Substitutions in an antibody Fv directed at a carboxymuconolactone decarboxylase family protein

Target, a carboxymuconolactone decarboxylase family protein from Actinomycetes (possibly a single domain): MGAVPLSKRDRSLATVSALLAMGNIDQLNFHLPFARDNGVTEQELIETITHLAFYTGWPKAMSAMTVAKNAFTTEEN

Starting Fv: VH: QVQLVQSGAEVKKPGASVKVSCKASGYTFTNKFVHWVRQAPGQGLEWMGYIILNNGNTKYNEKFKGKATMTSDTSASTAYMELSSLRSDDTAVYYCARGEKSPTAFEYWGQGTTVTVSS VL: DIVMTQSPSTLSASVGDRVTITCKASQSIDDYLAWYQQKPGKAPKLLISDASTLQSGVPSRFSGSGSGTEFTLTISSLQPDDFATYFCQQGLTEELTFGQGTKLEIK

This is the structural model for those sequences.
């Protein structure tokens, strides 16, 4: 029997965590909204960035937080 | 009802440029990605790139870097794509497209803008 | 980049037939696969997302299956409205690619 597949939520959370750790801010512009659309809440993504700052360093975490803020603005038109 | 409305057809000579617009109406999208897709006569669909409306960040298919420039006017809910130094092989229908639940599966498409480049 | 290859390029079928169109990815795209229908002079219409999720308003005779590198779109009983061109599209990476298309023609 093969491995149980990761949910789209779990895949996206893993992807965001990896990109954060690598400092790949360009791809985070895409993958933070993608993770939200795959079921990771905006609050969970913010908490993930904060949690990982201890391991990745605060410069990467702060850059990722700026990307998240820009991606998660709820706008009325 | 949600609509993406594109600017009208254009006939241009080689060497000119053209700017196509794509305006969203009727609904506020939660994701801000606007994708551009081209279709040459009798050919398939070809992804050109995206722009993120609320911050202007872009990603281009490498094939179209230098040819296409994507911009936006967030207050008008409008994306633009400019094609420069037009050649006859730029003749195509150009679509804008947006997803609602995902930035990579497109529920909404503009009607297409035909750009014809001929002498 | 990830290459999407559809087969066949052209398919002739009659009303009532069961039709299967195949899409192969050059590397695993898990289930990040969409199917579109396009009629002449019209924009594409999303039929299926996530390899198998039928979009609202799409008739139940359409179904999708597959994961990894091989995917199929099936029309269980072809109707006159189904003669069109069909495209697959991978959405795994931020650089999207479409298959070359399959034209479904009346026999």
């Amino acid at each position: 029997m093969g491995a149980v597949p990761l949910s789209k939520r779990d895949r996206s959370l893993a992807t965001v965590s990896a990109l954060l750790a690598m400092g790949n801010i360009d791809q985070l512009n895409f993958h933070l909204p993608f993770a939200r659309d795959n079921g990771v809440t905006e609050q969970e993504l913010i908490e993930t960035i904060t949690h990982l700052a201890f391991y990745t360093g605060w410069p990467k975490a702060m850059s990722a937080m700026t990307v998240a803020k820009n991606a998660f603005t709820t706008e009325e038109n | 009802q949600v609509q993406l409305v594109q600017s009208g057809a254009e006939v241009k000579k080689p060497g000119a440029s053209v700017k196509v617009s794509c305006k969203a109406s009727g609904y506020t999208f939660t994701n801000k990605f606007v994708h551009w897709v081209r279709q040459a006569p009798g050919q398939g669909l070809e992804w050109m790139g995206y722009i993120i409306l609320n911050n202007g960040n872009t990603k281009y298919n490498e094939k179209f870097k230098g040819k296409a420039t994507m911009t936006s006017d967030t207050s008008a809910s409008t994306a633009y794509m400019e094609l420069s130094s037009l050649r006859s092989d730029d003749t195509a229908v150009y679509y804008c497209a947006r997803g609602e639940k995902s930035p990579t599966a497109f529920e909404y498409w503009g009607q297409g803008t035909t750009v014809t480049v001929s002498s | 980049d990830i290459v999407m290859t559809q087969s066949p390029s052209t398919l002739s079928a009659s009303v009532g037939d069961r039709v299967t169109i195949t899409c192969k990815a050059s590397q695993s795209i898990d289930d990040y696969l969409a199917w579109y229908q396009q009629k002449p002079g019209k924009a594409p219409k999303l039929l299926i997302s996530d390899a198998s999720t039928l979009q609202s308003g799409v008739p139940s005779r359409f179904s999708g299956s597959g994961s990894g590198t091989e995917f199929t779109l099936t029309i269980s009983s072809l109707q006159p409205d189904d003669f069109a061109t069909y495209f697959c599209q991978q959405g795994l990476t931020e650089e999207l690619t479409f298959g070359q298309g399959t034209k479904l023609e009346i026999k």

The site combined helical surface with a loop at the target's C terminus. At its centre, heavy Phe33, heavy Tyr50 and light Glu94 gathered around target Phe30, while heavy Pro103 lay against target Phe34 and Asp37. Light Asp30, Asp31 and Asp50 formed salt bridges with a basic patch made of target Lys8 and Arg11, and the heavy chain also reached target Asn29, Asn70 and Asn77. Residues are numbered sequentially along each chain.

All structures and effects on binding were computed with a model, and none was measured. Each trial was compared with the reference, the best design up to that point.

Trial 1 made heavy K32W in CDR-H1, where the lysine only grazed target Glu75. The variant was predicted to bind worse and was set aside. It could not be placed reliably on the target, so no contacts were available to explain the loss.

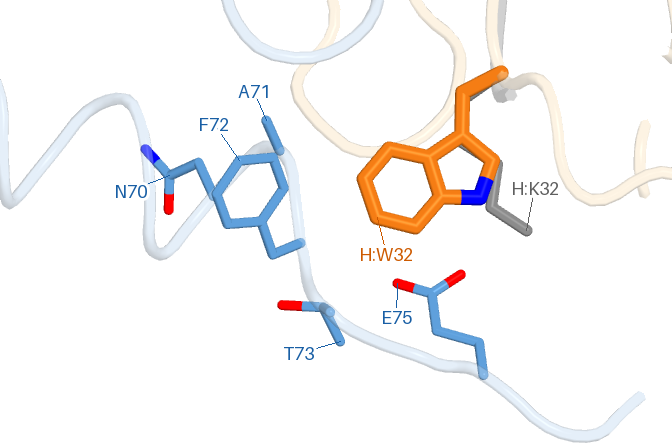
Heavy K32W laid onto the earlier pose, with the old side chain in gray, the new one in orange, and target Asn70 to Thr73 and Glu75 in blue. Only one of the repeated predictions is pictured each time, with dashes for its possible hydrogen bonds; some don't hold up in repeat predictions, and the text doesn't count them.

Trial 2 tested heavy N54F in CDR-H2, replacing an asparagine that hydrogen-bonded to the backbone of target Asn70. Predicted binding was worse, and the asparagine stayed. The variant's pose was uncertain, but a phenyl ring cannot supply such a hydrogen bond, which may have been the cost.

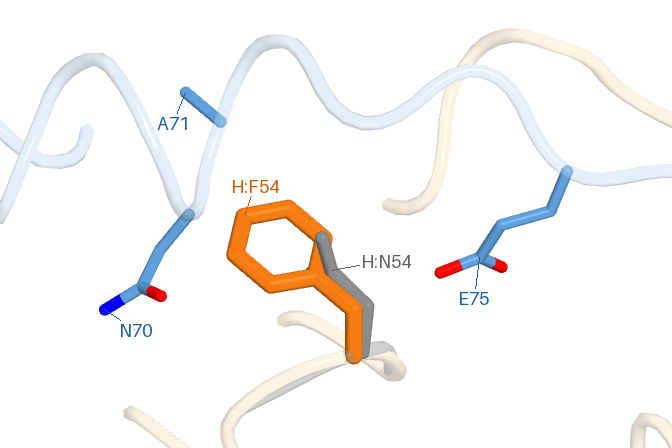
Heavy N54F laid onto the earlier pose, near target Asn70, Ala71 and Glu75.

In trial 3, heavy S102N changed a CDR-H3 serine in marginal contact with target Phe34. The variant was predicted to bind about as well as the reference and was not adopted. The asparagine found no consistent partner, so its amide apparently added nothing.

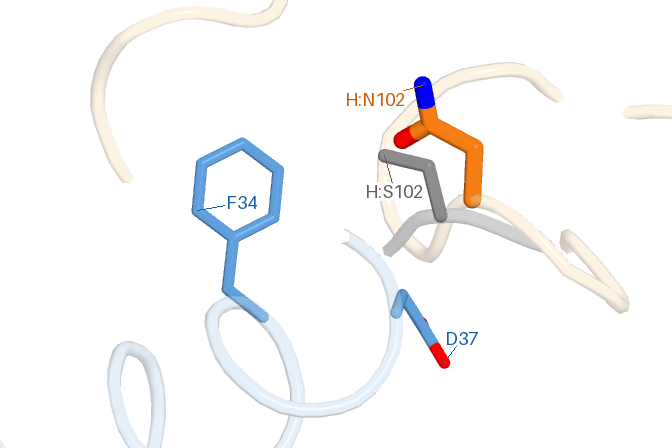
Heavy S102N with target Phe34 and Asp37.

Trial 4 introduced heavy F33I in CDR-H1, whose ring rested on target Phe30 and Pro33. This design was predicted to bind worse and was dropped. No dependable pose emerged, though a branched aliphatic side chain would plausibly cover those two rings less well than a flat aromatic one.

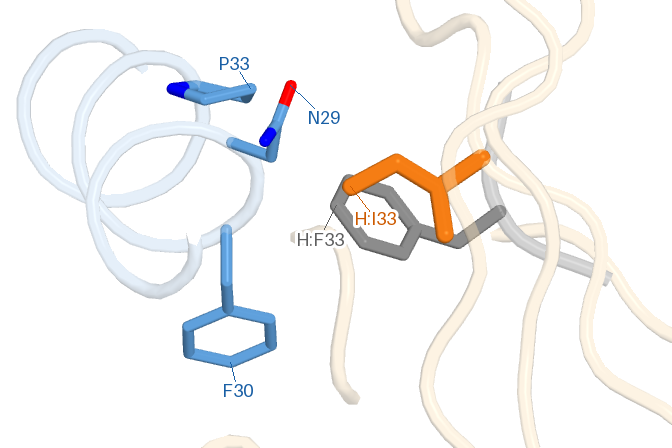
Heavy F33I with target Asn29, Phe30 and Pro33.

Trial 5 made heavy N57S in CDR-H2, where the asparagine lay against target Asn29 and hydrogen-bonded to it. The variant was predicted to bind better and became the reference. Serine kept both interactions, and new hydrogen bonds joined heavy Asn55 to target Asn29, heavy Lys32 to the backbone of target Thr73, and light Tyr32 to target Asn38. Light Asp31 lost its salt bridge to target Arg11, and light Asp50 its packing against target Lys8. The shorter side chain may have let the Fv settle differently.

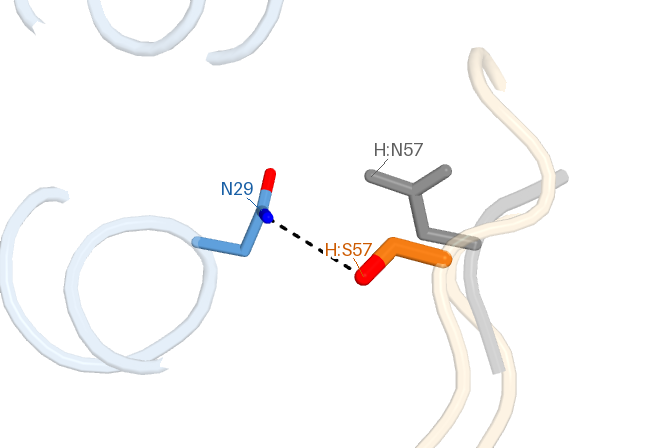
Heavy N57S with target Asn29.

Trial 6 tested heavy T104L at a CDR-H3 threonine that sat against target Phe30. Binding was predicted to be far worse, and threonine was retained. The complex could not be modelled with confidence; leucine was perhaps too large for this central position.

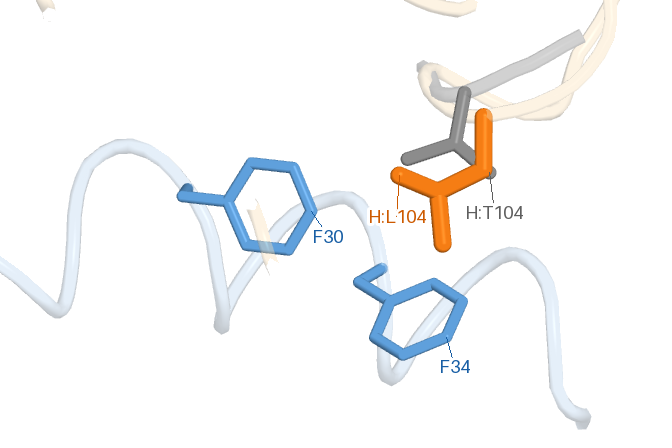
Heavy T104L with target Phe30 and Phe34.

In trial 7, heavy Y50W enlarged a CDR-H2 ring that also touched target Phe30. The variant was predicted to bind worse and was discarded. Tryptophan still met Phe30, but light Tyr32 no longer packed against target Asn38, suggesting that the added bulk disturbed the fit elsewhere.

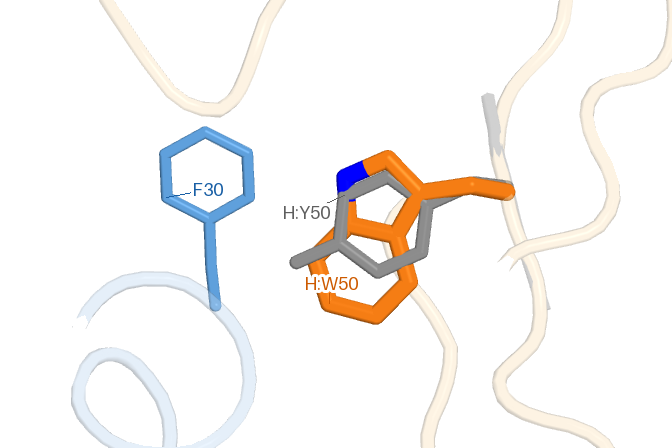
Heavy Y50W with target Phe30.

Trial 8 reversed a charge in CDR-L3 with light E94R, at a glutamate that leaned on target Phe30. The prediction was for worse binding, so the reference stood. There was no reliable pose, and as the glutamate had made no salt bridge with the target, the contacts did not reveal whether charge or size mattered.

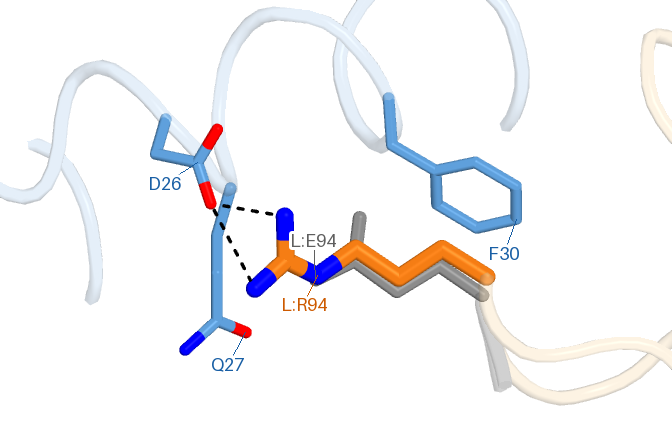
Light E94R with target Asp26, Gln27 and Phe30.

Trial 9 applied heavy K32W to the reference carrying heavy Ser57, in which the lysine hydrogen-bonded to the backbone of target Thr73 and lay against Glu75. The variant was predicted to bind better and was carried forward. Tryptophan kept the backbone bond, also bonded to the Thr73 side chain, and packed against both residues. Heavy Tyr27 gained a backbone-to-backbone hydrogen bond with target Asn77, and heavy Ser102 a hydrogen bond with target Asp37. The contrast with trial 1 suggested that N57S had brought position 32 into a setting where the indole could engage the target's loop.

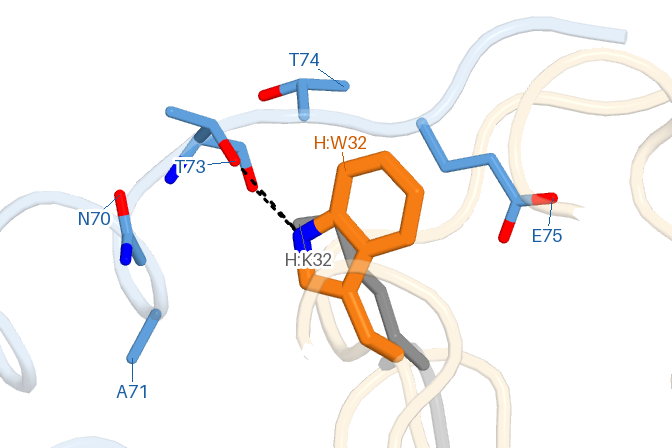
Heavy K32W with target Asn70, Ala71 and Thr73 to Glu75.

Trial 10 made heavy S57F, replacing the serine that hydrogen-bonded to target Asn29. Predicted to bind better, this design became the reference. The ring spread across target Asp26 and Asn29, while heavy Asn54 gained packing against target Asn70 and a hydrogen bond to Thr73. The bond from heavy Ser102 to target Asp37 disappeared. Broader surface contact probably outweighed the serine's hydrogen bond, even against polar residues.

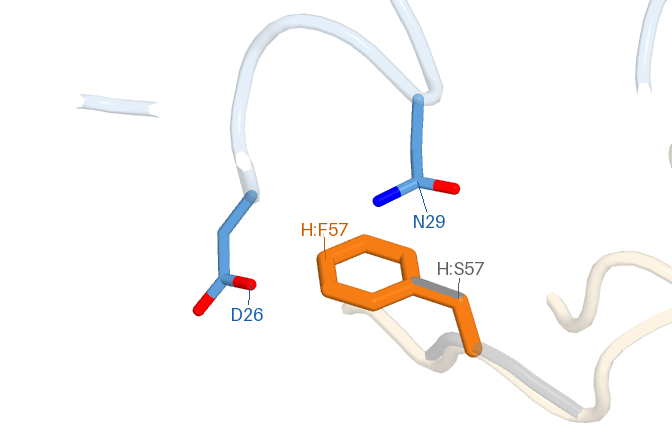
Heavy S57F with target Asp26 and Asn29.

In trial 11, heavy F57R put a positive charge where the ring had covered target Asp26 and Asn29. The variant was predicted to bind far worse, and phenylalanine was kept. No trustworthy pose was found. Despite the nearby aspartate, a long, flexible cation seemed less suited to this surface than the neutral residues tried there.

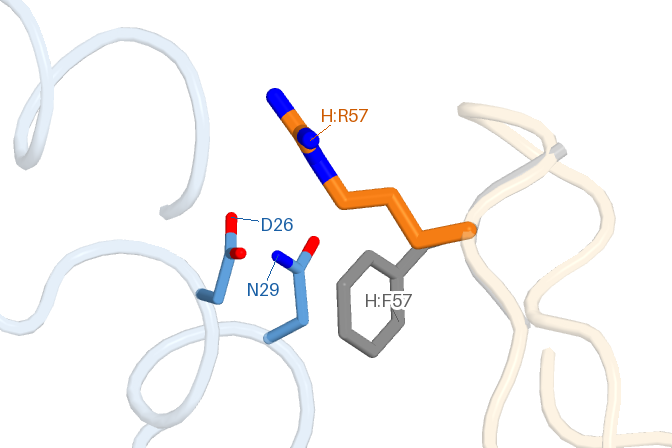
Heavy F57R laid onto the earlier pose, beside target Asp26 and Asn29.

Trial 12 tested heavy Y50V, at a tyrosine that by then only brushed target Phe30. Far worse binding was predicted, and the substitution was rejected. The variant's placement was uncertain, and so faint a contact did not explain the size of the loss. Since tryptophan had also fared worse, tyrosine may have been the size needed to support the neighbouring binding loops.

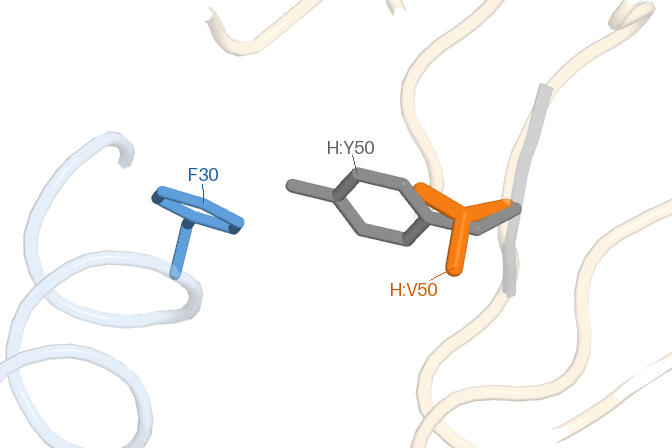
Heavy Y50V laid onto the earlier pose, beside target Phe30.

Trial 13 introduced heavy W32T, where the tryptophan hydrogen-bonded to target Thr73 and lay along Thr73, Thr74 and Glu75. The design was predicted to bind far worse, leaving the reference unchanged. Threonine touched only Glu75. Heavy Phe29 lost its backbone bond to that residue, and heavy Asn54 its bond to target Thr73. The broad indole had probably helped hold the loop against the heavy chain.

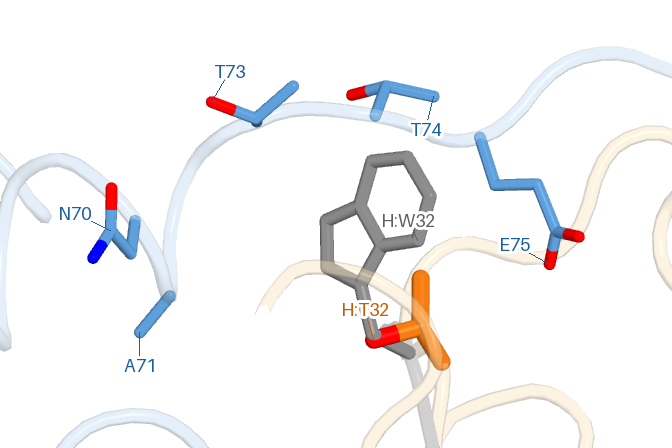
Heavy W32T with target Asn70, Ala71 and Thr73 to Glu75.

Trial 14 made light D50L in CDR-L2, where the aspartate formed a salt bridge with target Lys8. The variant was predicted to bind better and became the reference. Leucine scarcely reached Lys8, and heavy Trp32 and Asn54 lost their hydrogen bonds to the side chain of target Thr73, so the contacts did not account for the gain. Light Asp31 still paired with Lys8, which may have made the aspartate at position 50 dispensable.

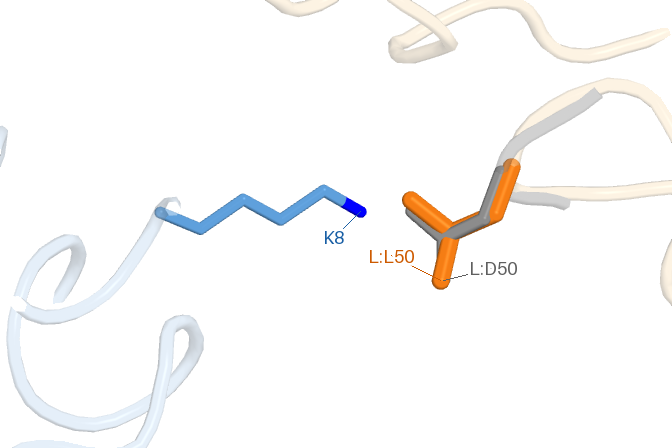
Light D50L with target Lys8.

In trial 15, heavy R98Y replaced a CDR-H3 arginine that was salt-bridged to target Glu75. Predicted binding was far worse, and arginine remained. Tyrosine made no lasting contact with the target. Heavy Ser77 lost its hydrogen bond to target Glu75, heavy Trp32 its bond to the backbone of target Asn70, and heavy Pro103 its contact with target Asp37, although heavy Asn55 now touched Asn70. The charge pair likely anchored the loop and the interactions around it.

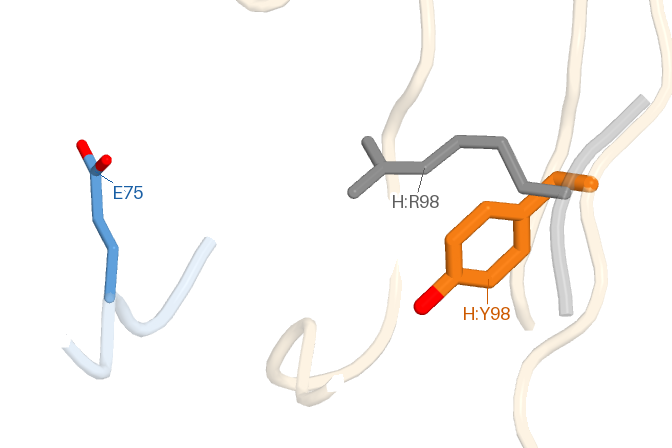
Heavy R98Y with target Glu75.

Trial 16 tested light G91A in CDR-L3, at a glycine just within reach of target Phe34. Predicted binding was essentially unchanged, and the reference was kept. Alanine touched Phe34 just as lightly, so the methyl group seemed to add little, although heavy Trp32 regained its bond to the side chain of target Thr73.

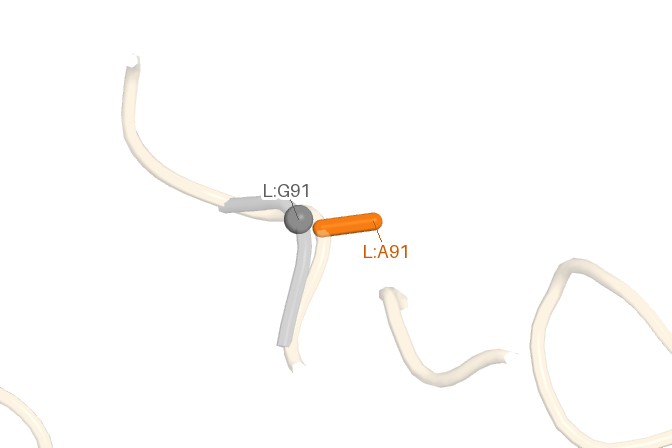
Light G91A, with no target residue close enough to be drawn.

The best design was that of trial 14, which differed from the start by heavy K32W + heavy N57F + light D50L. It was predicted to bind far better than the starting Fv, and its interface was modelled with confidence.

Final Fv: VH: QVQLVQSGAEVKKPGASVKVSCKASGYTFTNWFVHWVRQAPGQGLEWMGYIILNNGFTKYNEKFKGKATMTSDTSASTAYMELSSLRSDDTAVYYCARGEKSPTAFEYWGQGTTVTVSS VL: DIVMTQSPSTLSASVGDRVTITCKASQSIDDYLAWYQQKPGKAPKLLISLASTLQSGVPSRFSGSGSGTEFTLTISSLQPDDFATYFCQQGLTEELTFGQGTKLEIK

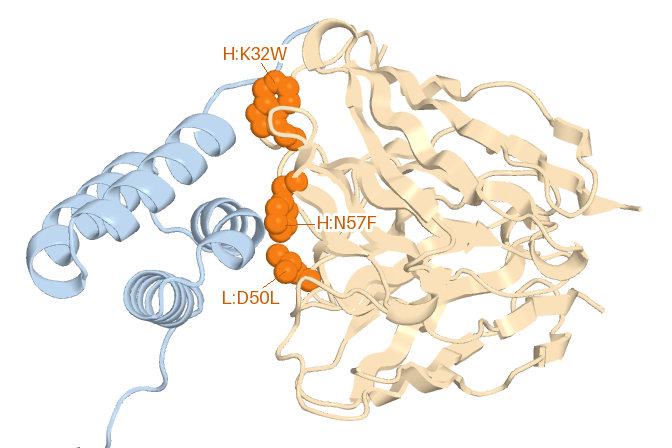
The whole final complex, with the target in pale blue, the Fv in pale orange and the side chains that differ from the start as orange spheres.

Overall, the predictions favored a close fit around target Phe30, Pro33 and Phe34, with an aromatic ring at heavy 33 and compact residues at heavy 103 and 104. For the target's C-terminal loop they favored arginine at heavy 98 opposite Glu75 and tryptophan at heavy 32, though the latter helped only after heavy 57 had changed. They preferred a hydrogen-bonding asparagine at heavy 54 beside target Asn70, and phenylalanine at heavy 57 over target Asp26 and Asn29. Light Asp30 and Asp31, never varied, matched the basic patch, while light 50 did better as leucine. The predictions argued against arginine at heavy 57 or light 94, added bulk at heavy 54 or 104, a smaller residue at heavy 32 or 33, loss of the charge at heavy 98, and either enlarging or shrinking heavy Tyr50.